# Shaping a nanobody for a TetR family regulator

A methionine in a loop between helices is the landmark of this site, which otherwise offers small alanines and glycines bordered by acidic and polar side chains. The target is a putative TetR family transcriptional regulator from Gordonia, possibly just one domain of it, and the binder is a nanobody. All structures and effects on binding described here come from computation, not experiment.

Target sequence: MSAPTSDRPTYAAASKLLLRTSLLDGLRELMTIKDWSQVTMSDVAKHAGVSRQTVYNEFSSRNGLAQAYALRLVEEFTSEIGAAVEAMPNDVEGALAAGFAGFFASASQDPMIQSLLSGEAKPDLLKLITTDSAPLIESASRRLDTTLRESWIALPEHMSGPIARMITRLAISYVAMPPEADFDVAGDLSAVMSPAIVAARGGS

Starting nanobody: QVQLVESGGGLVQAGGSLRLSCAASGFTVSEMVMYWYRQAPGKEREWVAAIIGISGRTEYADSVKGRFTISRDNAKNTVYLQMNSLKPEDTAVYYCYVFIFGSYWGQGTQVTVSA

Residues are numbered sequentially along each chain, not by an antibody scheme. Each mutant is compared with the parent sequence, the best design up to that point.

## Phe99→Arg

What does an arginine do at position 99 of the nanobody's CDR3?

It is predicted to be tolerated, with no real gain, so the parent sequence stays. Phe99 rests against the target's Glu80. Arginine keeps that contact, adds a salt bridge to it and reaches Ala83. The cost of stripping water from the charges may cancel the benefit of pairing them.

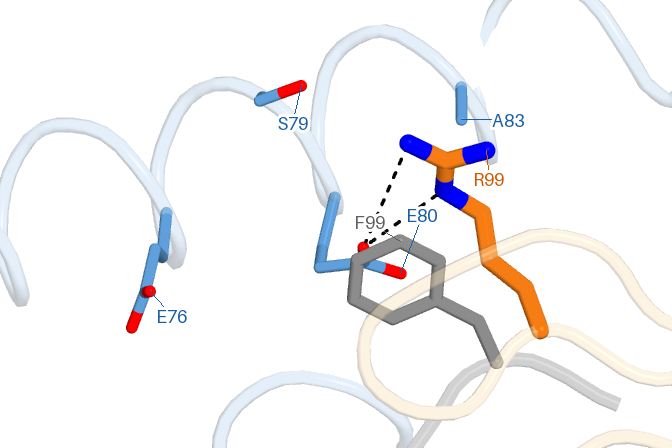
Phe99→Arg beside target Glu76, Ser79, Glu80 and Ala83, with the old side chain gray, the new one orange and target residues blue. The close-ups each come from a single predicted structure, whose polar contacts are dashed; the discussion ignores those that don't recur across predictions.

## Met32→Trp

How does the design respond to tryptophan in place of this CDR1 methionine?

The change is predicted to boost binding greatly, and the mutant becomes the parent sequence. Methionine touches only the target's Ala105, while tryptophan also covers Ser106 and Gln109. Its broad, rigid ring probably suits this stretch of helix better than a thin, flexible chain. Elsewhere, the nanobody's Trp47 gains contact with target Asp91 and its Arg57 with Ala97, and the backbone of its Phe101 forms a hydrogen bond to Glu80.

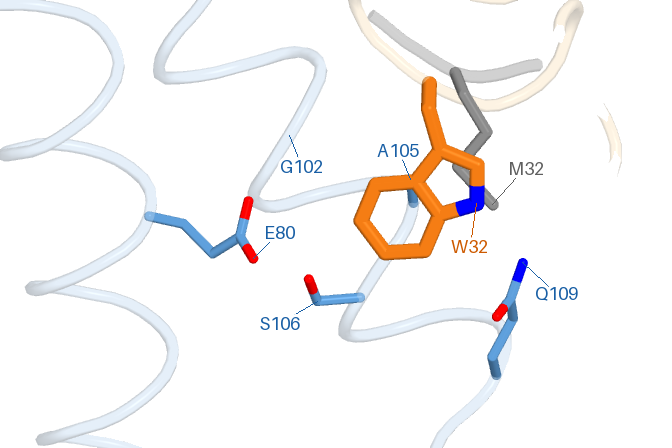
Met32→Trp with target Glu80, Gly102, Ala105, Ser106 and Gln109.

## Phe101→Lys

What follows when a CDR3 phenylalanine becomes lysine?

Predicted binding is severely impaired, and the change is dropped. Phe101 lies against the target's Glu76 and Ser106, with its backbone bonded to Glu80. A positive charge might seem a match for those glutamates, yet the mutant has no reliable modelled placement on the target. The ring's packing appears to matter more than a possible charge pair.

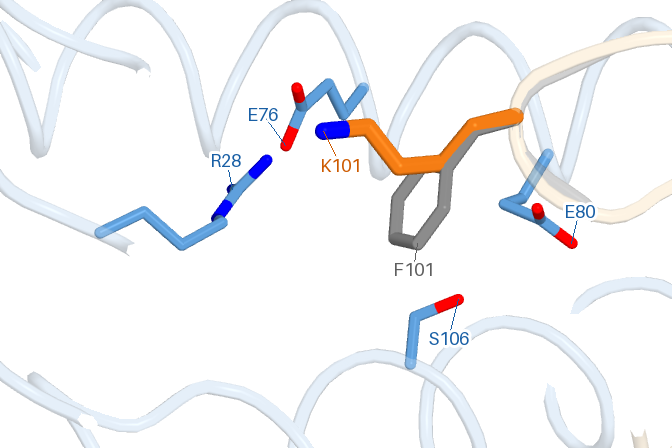
Phe101→Lys, overlaid on the parent's pose, with target Arg28, Glu76, Glu80 and Ser106.

## Glu31→Ile

How does isoleucine compare with glutamate at this CDR1 position?

It is predicted to be highly damaging, so Glu31 stays. In the parent sequence, the glutamate forms a hydrogen bond to the target's Gln109. Isoleucine's hydrocarbon side chain cannot do this, which may be why the model no longer settles on a binding arrangement.

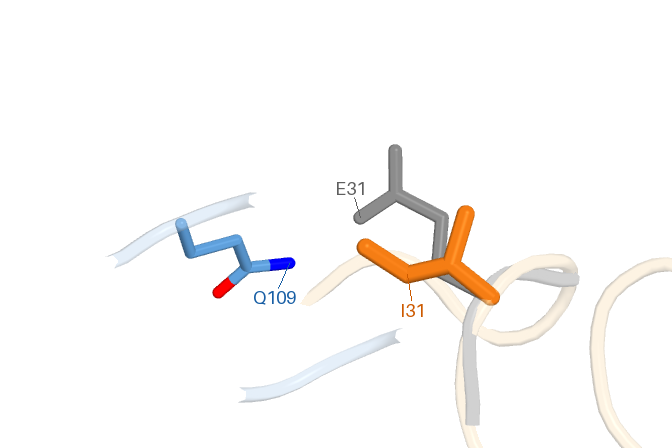
Glu31→Ile, overlaid on the parent's pose, with target Gln109.

## Ile54→Asp

What is the effect of an aspartate at position 54 of CDR2?

This change is predicted to diminish binding and is not kept. Neither side chain touches the target consistently, and the only new contact is between the nanobody's Trp47 and target Pro89, so contacts do not explain the loss. Added negative charge facing an acidic surface is one possible cause.

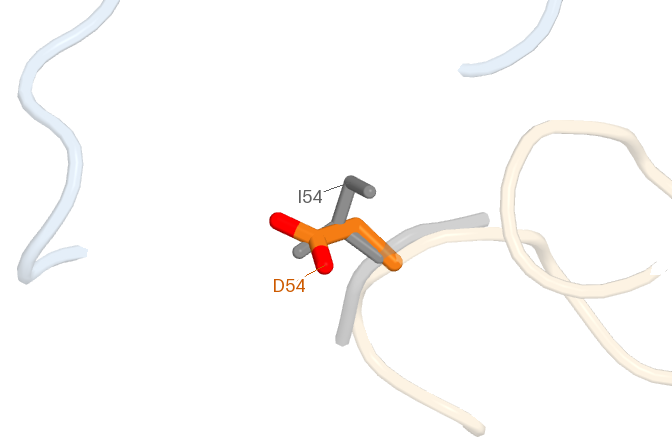
Ile54→Asp, with no target residue near enough to draw.

## Thr28→Asp

And what does aspartate do at position 28 of CDR1?

Predicted binding stays about level, and the parent sequence stands. Neither threonine nor aspartate makes lasting contact with the target, although the nanobody's Trp47 again picks up Pro89. The price of an extra acid seems to depend on where it sits.

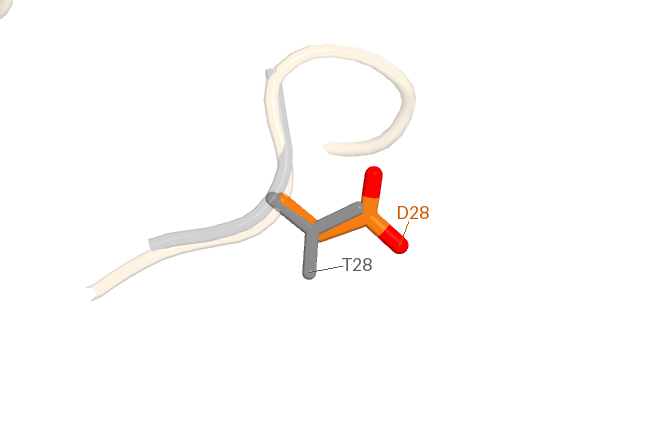
Thr28→Asp, with no target residue in range.

## Phe99→Tyr

What comes of adding a hydroxyl to the ring at CDR3 position 99?

It is predicted to improve binding, and Tyr99 joins Trp32 in the parent sequence. Phe99 by now lies against the target's Ser79, Glu80 and Ala83, and tyrosine touches the same residues. No new contact accounts for the gain, though a ring with a polar tip may suit this partly polar patch.

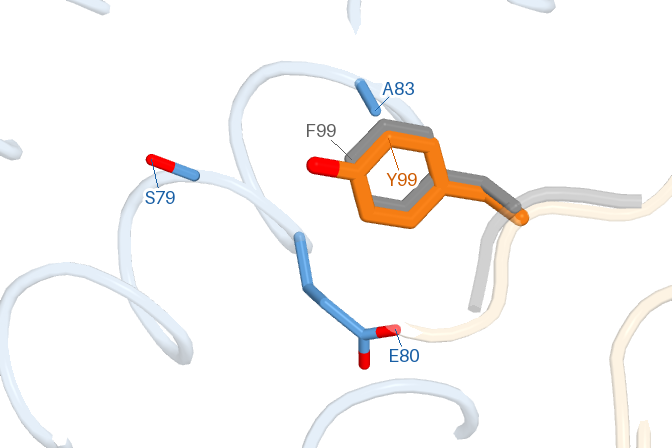
Phe99→Tyr with target Ser79, Glu80 and Ala83.

## Phe101→Lys alongside Tyr99

How does lysine at 101 fare now that tyrosine sits nearby in CDR3?

Again it is predicted to be very damaging, and it is discarded. The parent's Phe101 still meets target Glu76, Ser106 and Glu80, whereas the mutant cannot be placed with confidence. Tyr99 evidently does not make up for the missing ring.

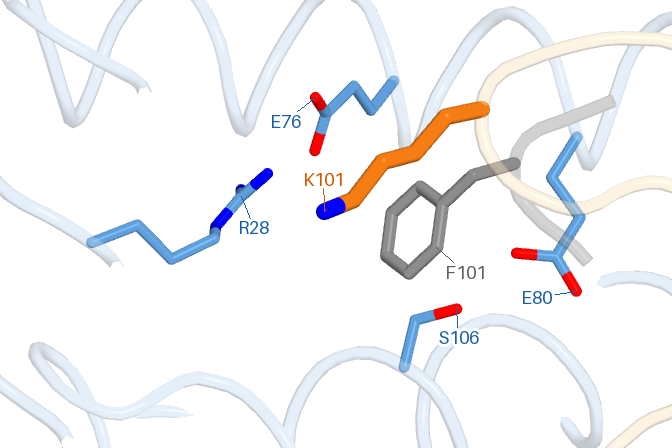
Phe101→Lys with target Arg28, Glu76, Glu80 and Ser106.

## Ser55→Asp

What happens when this CDR2 serine becomes aspartate?

The change is predicted to diminish binding sharply, so serine remains. Ser55 sits against Asp184 in a target loop. An aspartate would bring two negative charges together, and their repulsion is a likely reason that no dependable complex emerges.

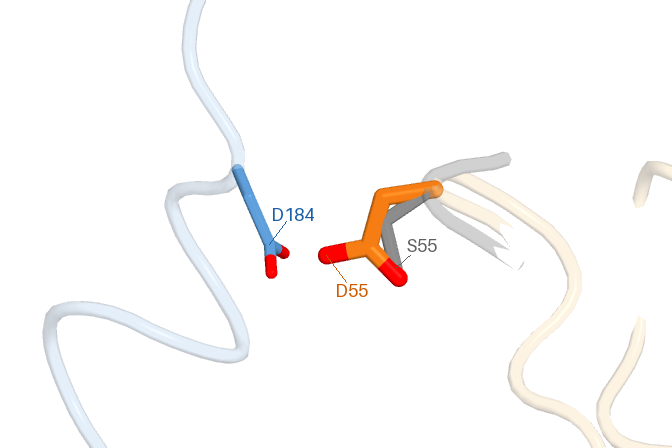
Ser55→Asp, overlaid on the parent's pose, with target Asp184.

## Ala50→Met

What does a longer side chain do at position 50, where CDR2 begins?

Methionine is predicted to impair binding heavily and is not carried forward. Ala50 touches the target's Met88, the landmark methionine, which the nanobody's Tyr35, Trp47 and Glu59 also surround. The mutant's position on the target is uncertain, plausibly because the larger side chain takes up room that Met88 needs.

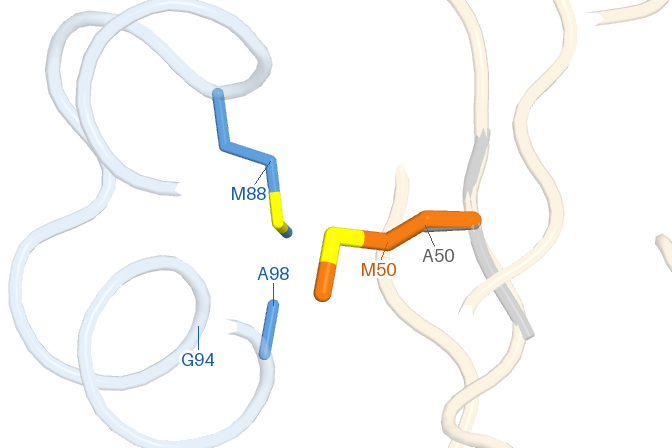
Ala50→Met, overlaid on the parent's pose, with target Met88, Gly94 and Ala98.

## Trp32→Phe

How does phenylalanine compare with tryptophan in CDR1?

It is predicted to be much less favorable for binding, and Trp32 is retained. The smaller ring still touches target Ala105 and Gln109 but loses Ser106. The nanobody's Tyr37 also loses its hydrogen bond to the backbone of Ala87, and its Trp47 leaves Asp91. New contacts from Phe101 to target Leu73 and Phe77 do not compensate. Tryptophan's full breadth may help seat the whole nanobody.

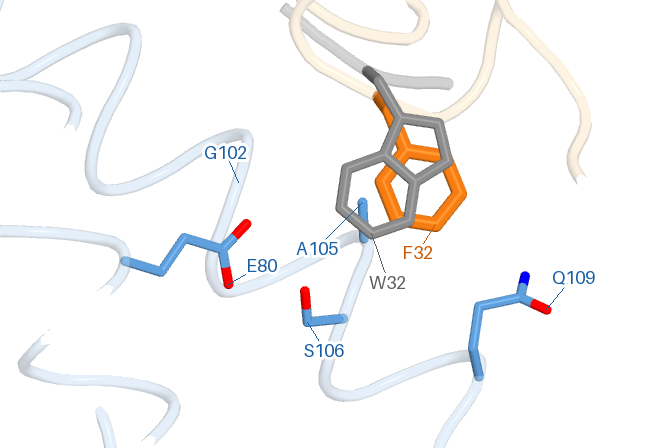
Trp32→Phe with target Glu80, Gly102, Ala105, Ser106 and Gln109.

## Phe101→Tyr

What does a hydroxyl do on the ring at CDR3 position 101?

Here it is predicted to be severely damaging, and the parent sequence is unchanged. Phenylalanine's fit against target Glu76 and Ser106 gives way to an uncertain arrangement. Being aromatic is apparently not enough: the hydroxyl may lack room or a bonding partner.

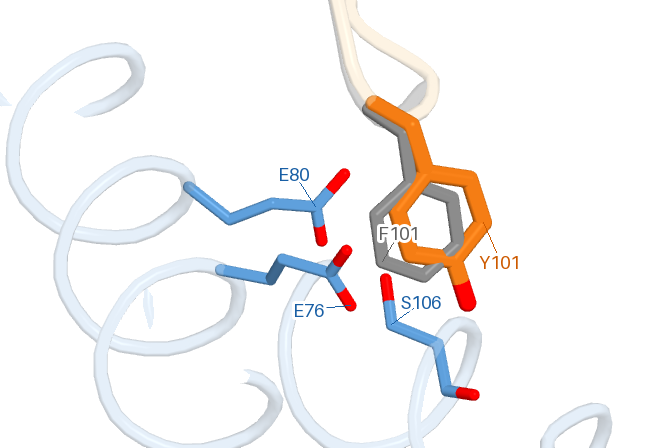
Phe101→Tyr, overlaid on the parent's pose, with target Glu76, Glu80 and Ser106.

## Phe101→His

How does histidine's smaller ring perform at the same position?

It too is predicted to impair binding greatly and is set aside. The model finds no convincing arrangement to replace Phe101's contacts with target Glu76, Ser106 and Glu80. Lysine, tyrosine and histidine all add polarity, which suggests that this spot prefers a nonpolar ring despite its polar neighbors.

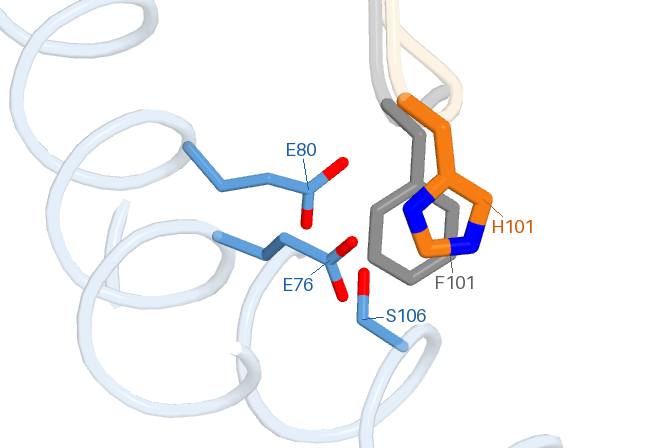
Phe101→His, overlaid on the parent's pose, with target Glu76, Glu80 and Ser106.

## Tyr35→Ile

What results from trading this CDR1 tyrosine for isoleucine?

Predicted binding falls steeply, so Tyr35 stays. Its ring lies against the target's Ala87 and Met88. Short, branched isoleucine probably cannot cover that surface, and the mutant has no trustworthy placement.

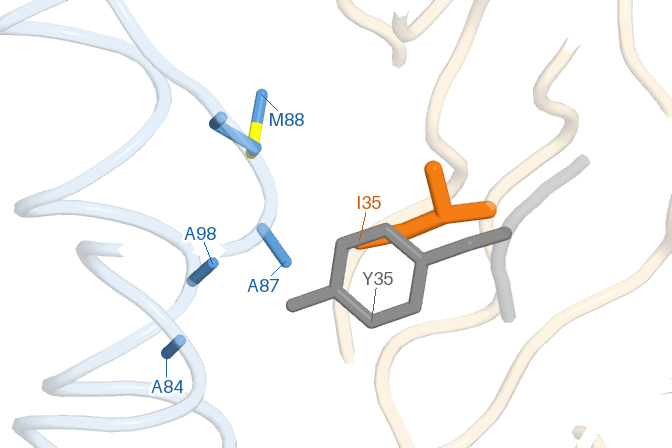
Tyr35→Ile with target Ala84, Ala87, Met88 and Ala98.

## Tyr35→Leu

Does leucine, which branches farther from the backbone, behave differently?

No, it is also predicted to be highly damaging and is not adopted. Tyrosine's contacts with target Ala87 and Met88 again give way to an unresolved complex. Hydrophobicity alone seems insufficient, though these mutants cannot separate the roles of tyrosine's ring and its hydroxyl.

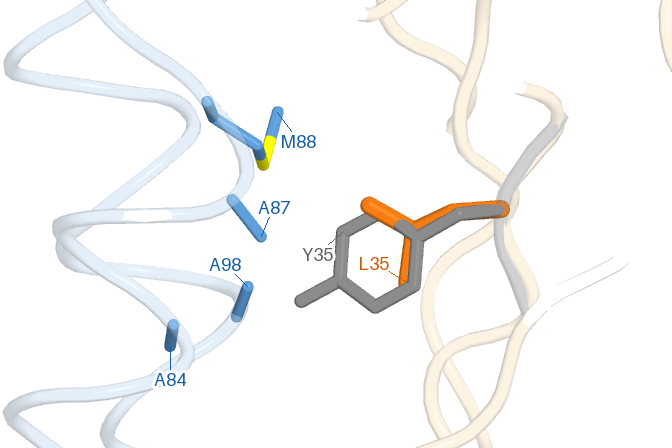
Tyr35→Leu, overlaid on the parent's pose, with target Ala84, Ala87, Met88 and Ala98.

## The resulting design

The best design carries Met32→Trp and Phe99→Tyr. It is predicted to bind far better than the starting nanobody, with a confidently modelled interface.

Final nanobody: QVQLVESGGGLVQAGGSLRLSCAASGFTVSEWVMYWYRQAPGKEREWVAAIIGISGRTEYADSVKGRFTISRDNAKNTVYLQMNSLKPEDTAVYYCYVYIFGSYWGQGTQVTVSA

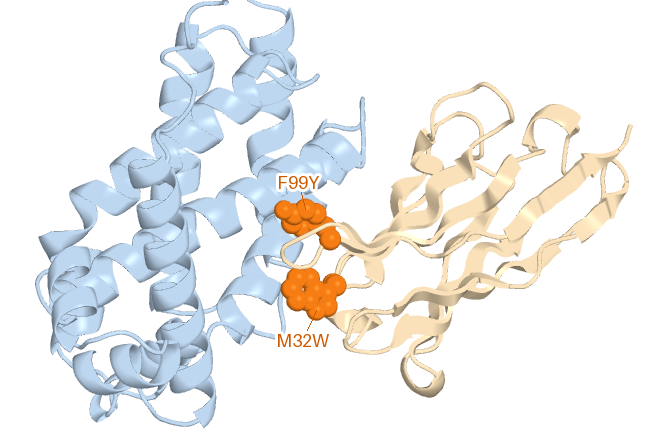
The whole final complex, with the target pale blue, the nanobody pale orange and the side chains that differ from the start as orange spheres.

## What this target wants from a binder

The predictions favor well-fitted aromatic side chains on the nanobody: tryptophan at 32 across target Ala105, Ser106 and Gln109; tyrosine at 35 against Ala87 and Met88; tyrosine at 99 over Ser79, Glu80 and Ala83; and phenylalanine at 101 against Glu76 and Ser106. They also favor a small residue at 50 beside Met88, a hydrogen-bonding glutamate at 31 for Gln109, and an uncharged serine at 55 next to Asp184.

Several nanobody residues support the modelled interface but were never varied. Val33 and Ile52 cover target Ala98, Tyr37 bonds to the backbone of Ala87, Trp47 and Glu59 flank Met88, and Arg57 pairs with Glu93.

The predictions argue against smaller side chains at 32 or 35, bulk at 50, polarity at 101, a nonpolar residue at 31, and aspartate at 54 or 55. Although the site is acidic, neither arginine at 99 nor lysine at 101 is predicted to improve on the ring it replaces.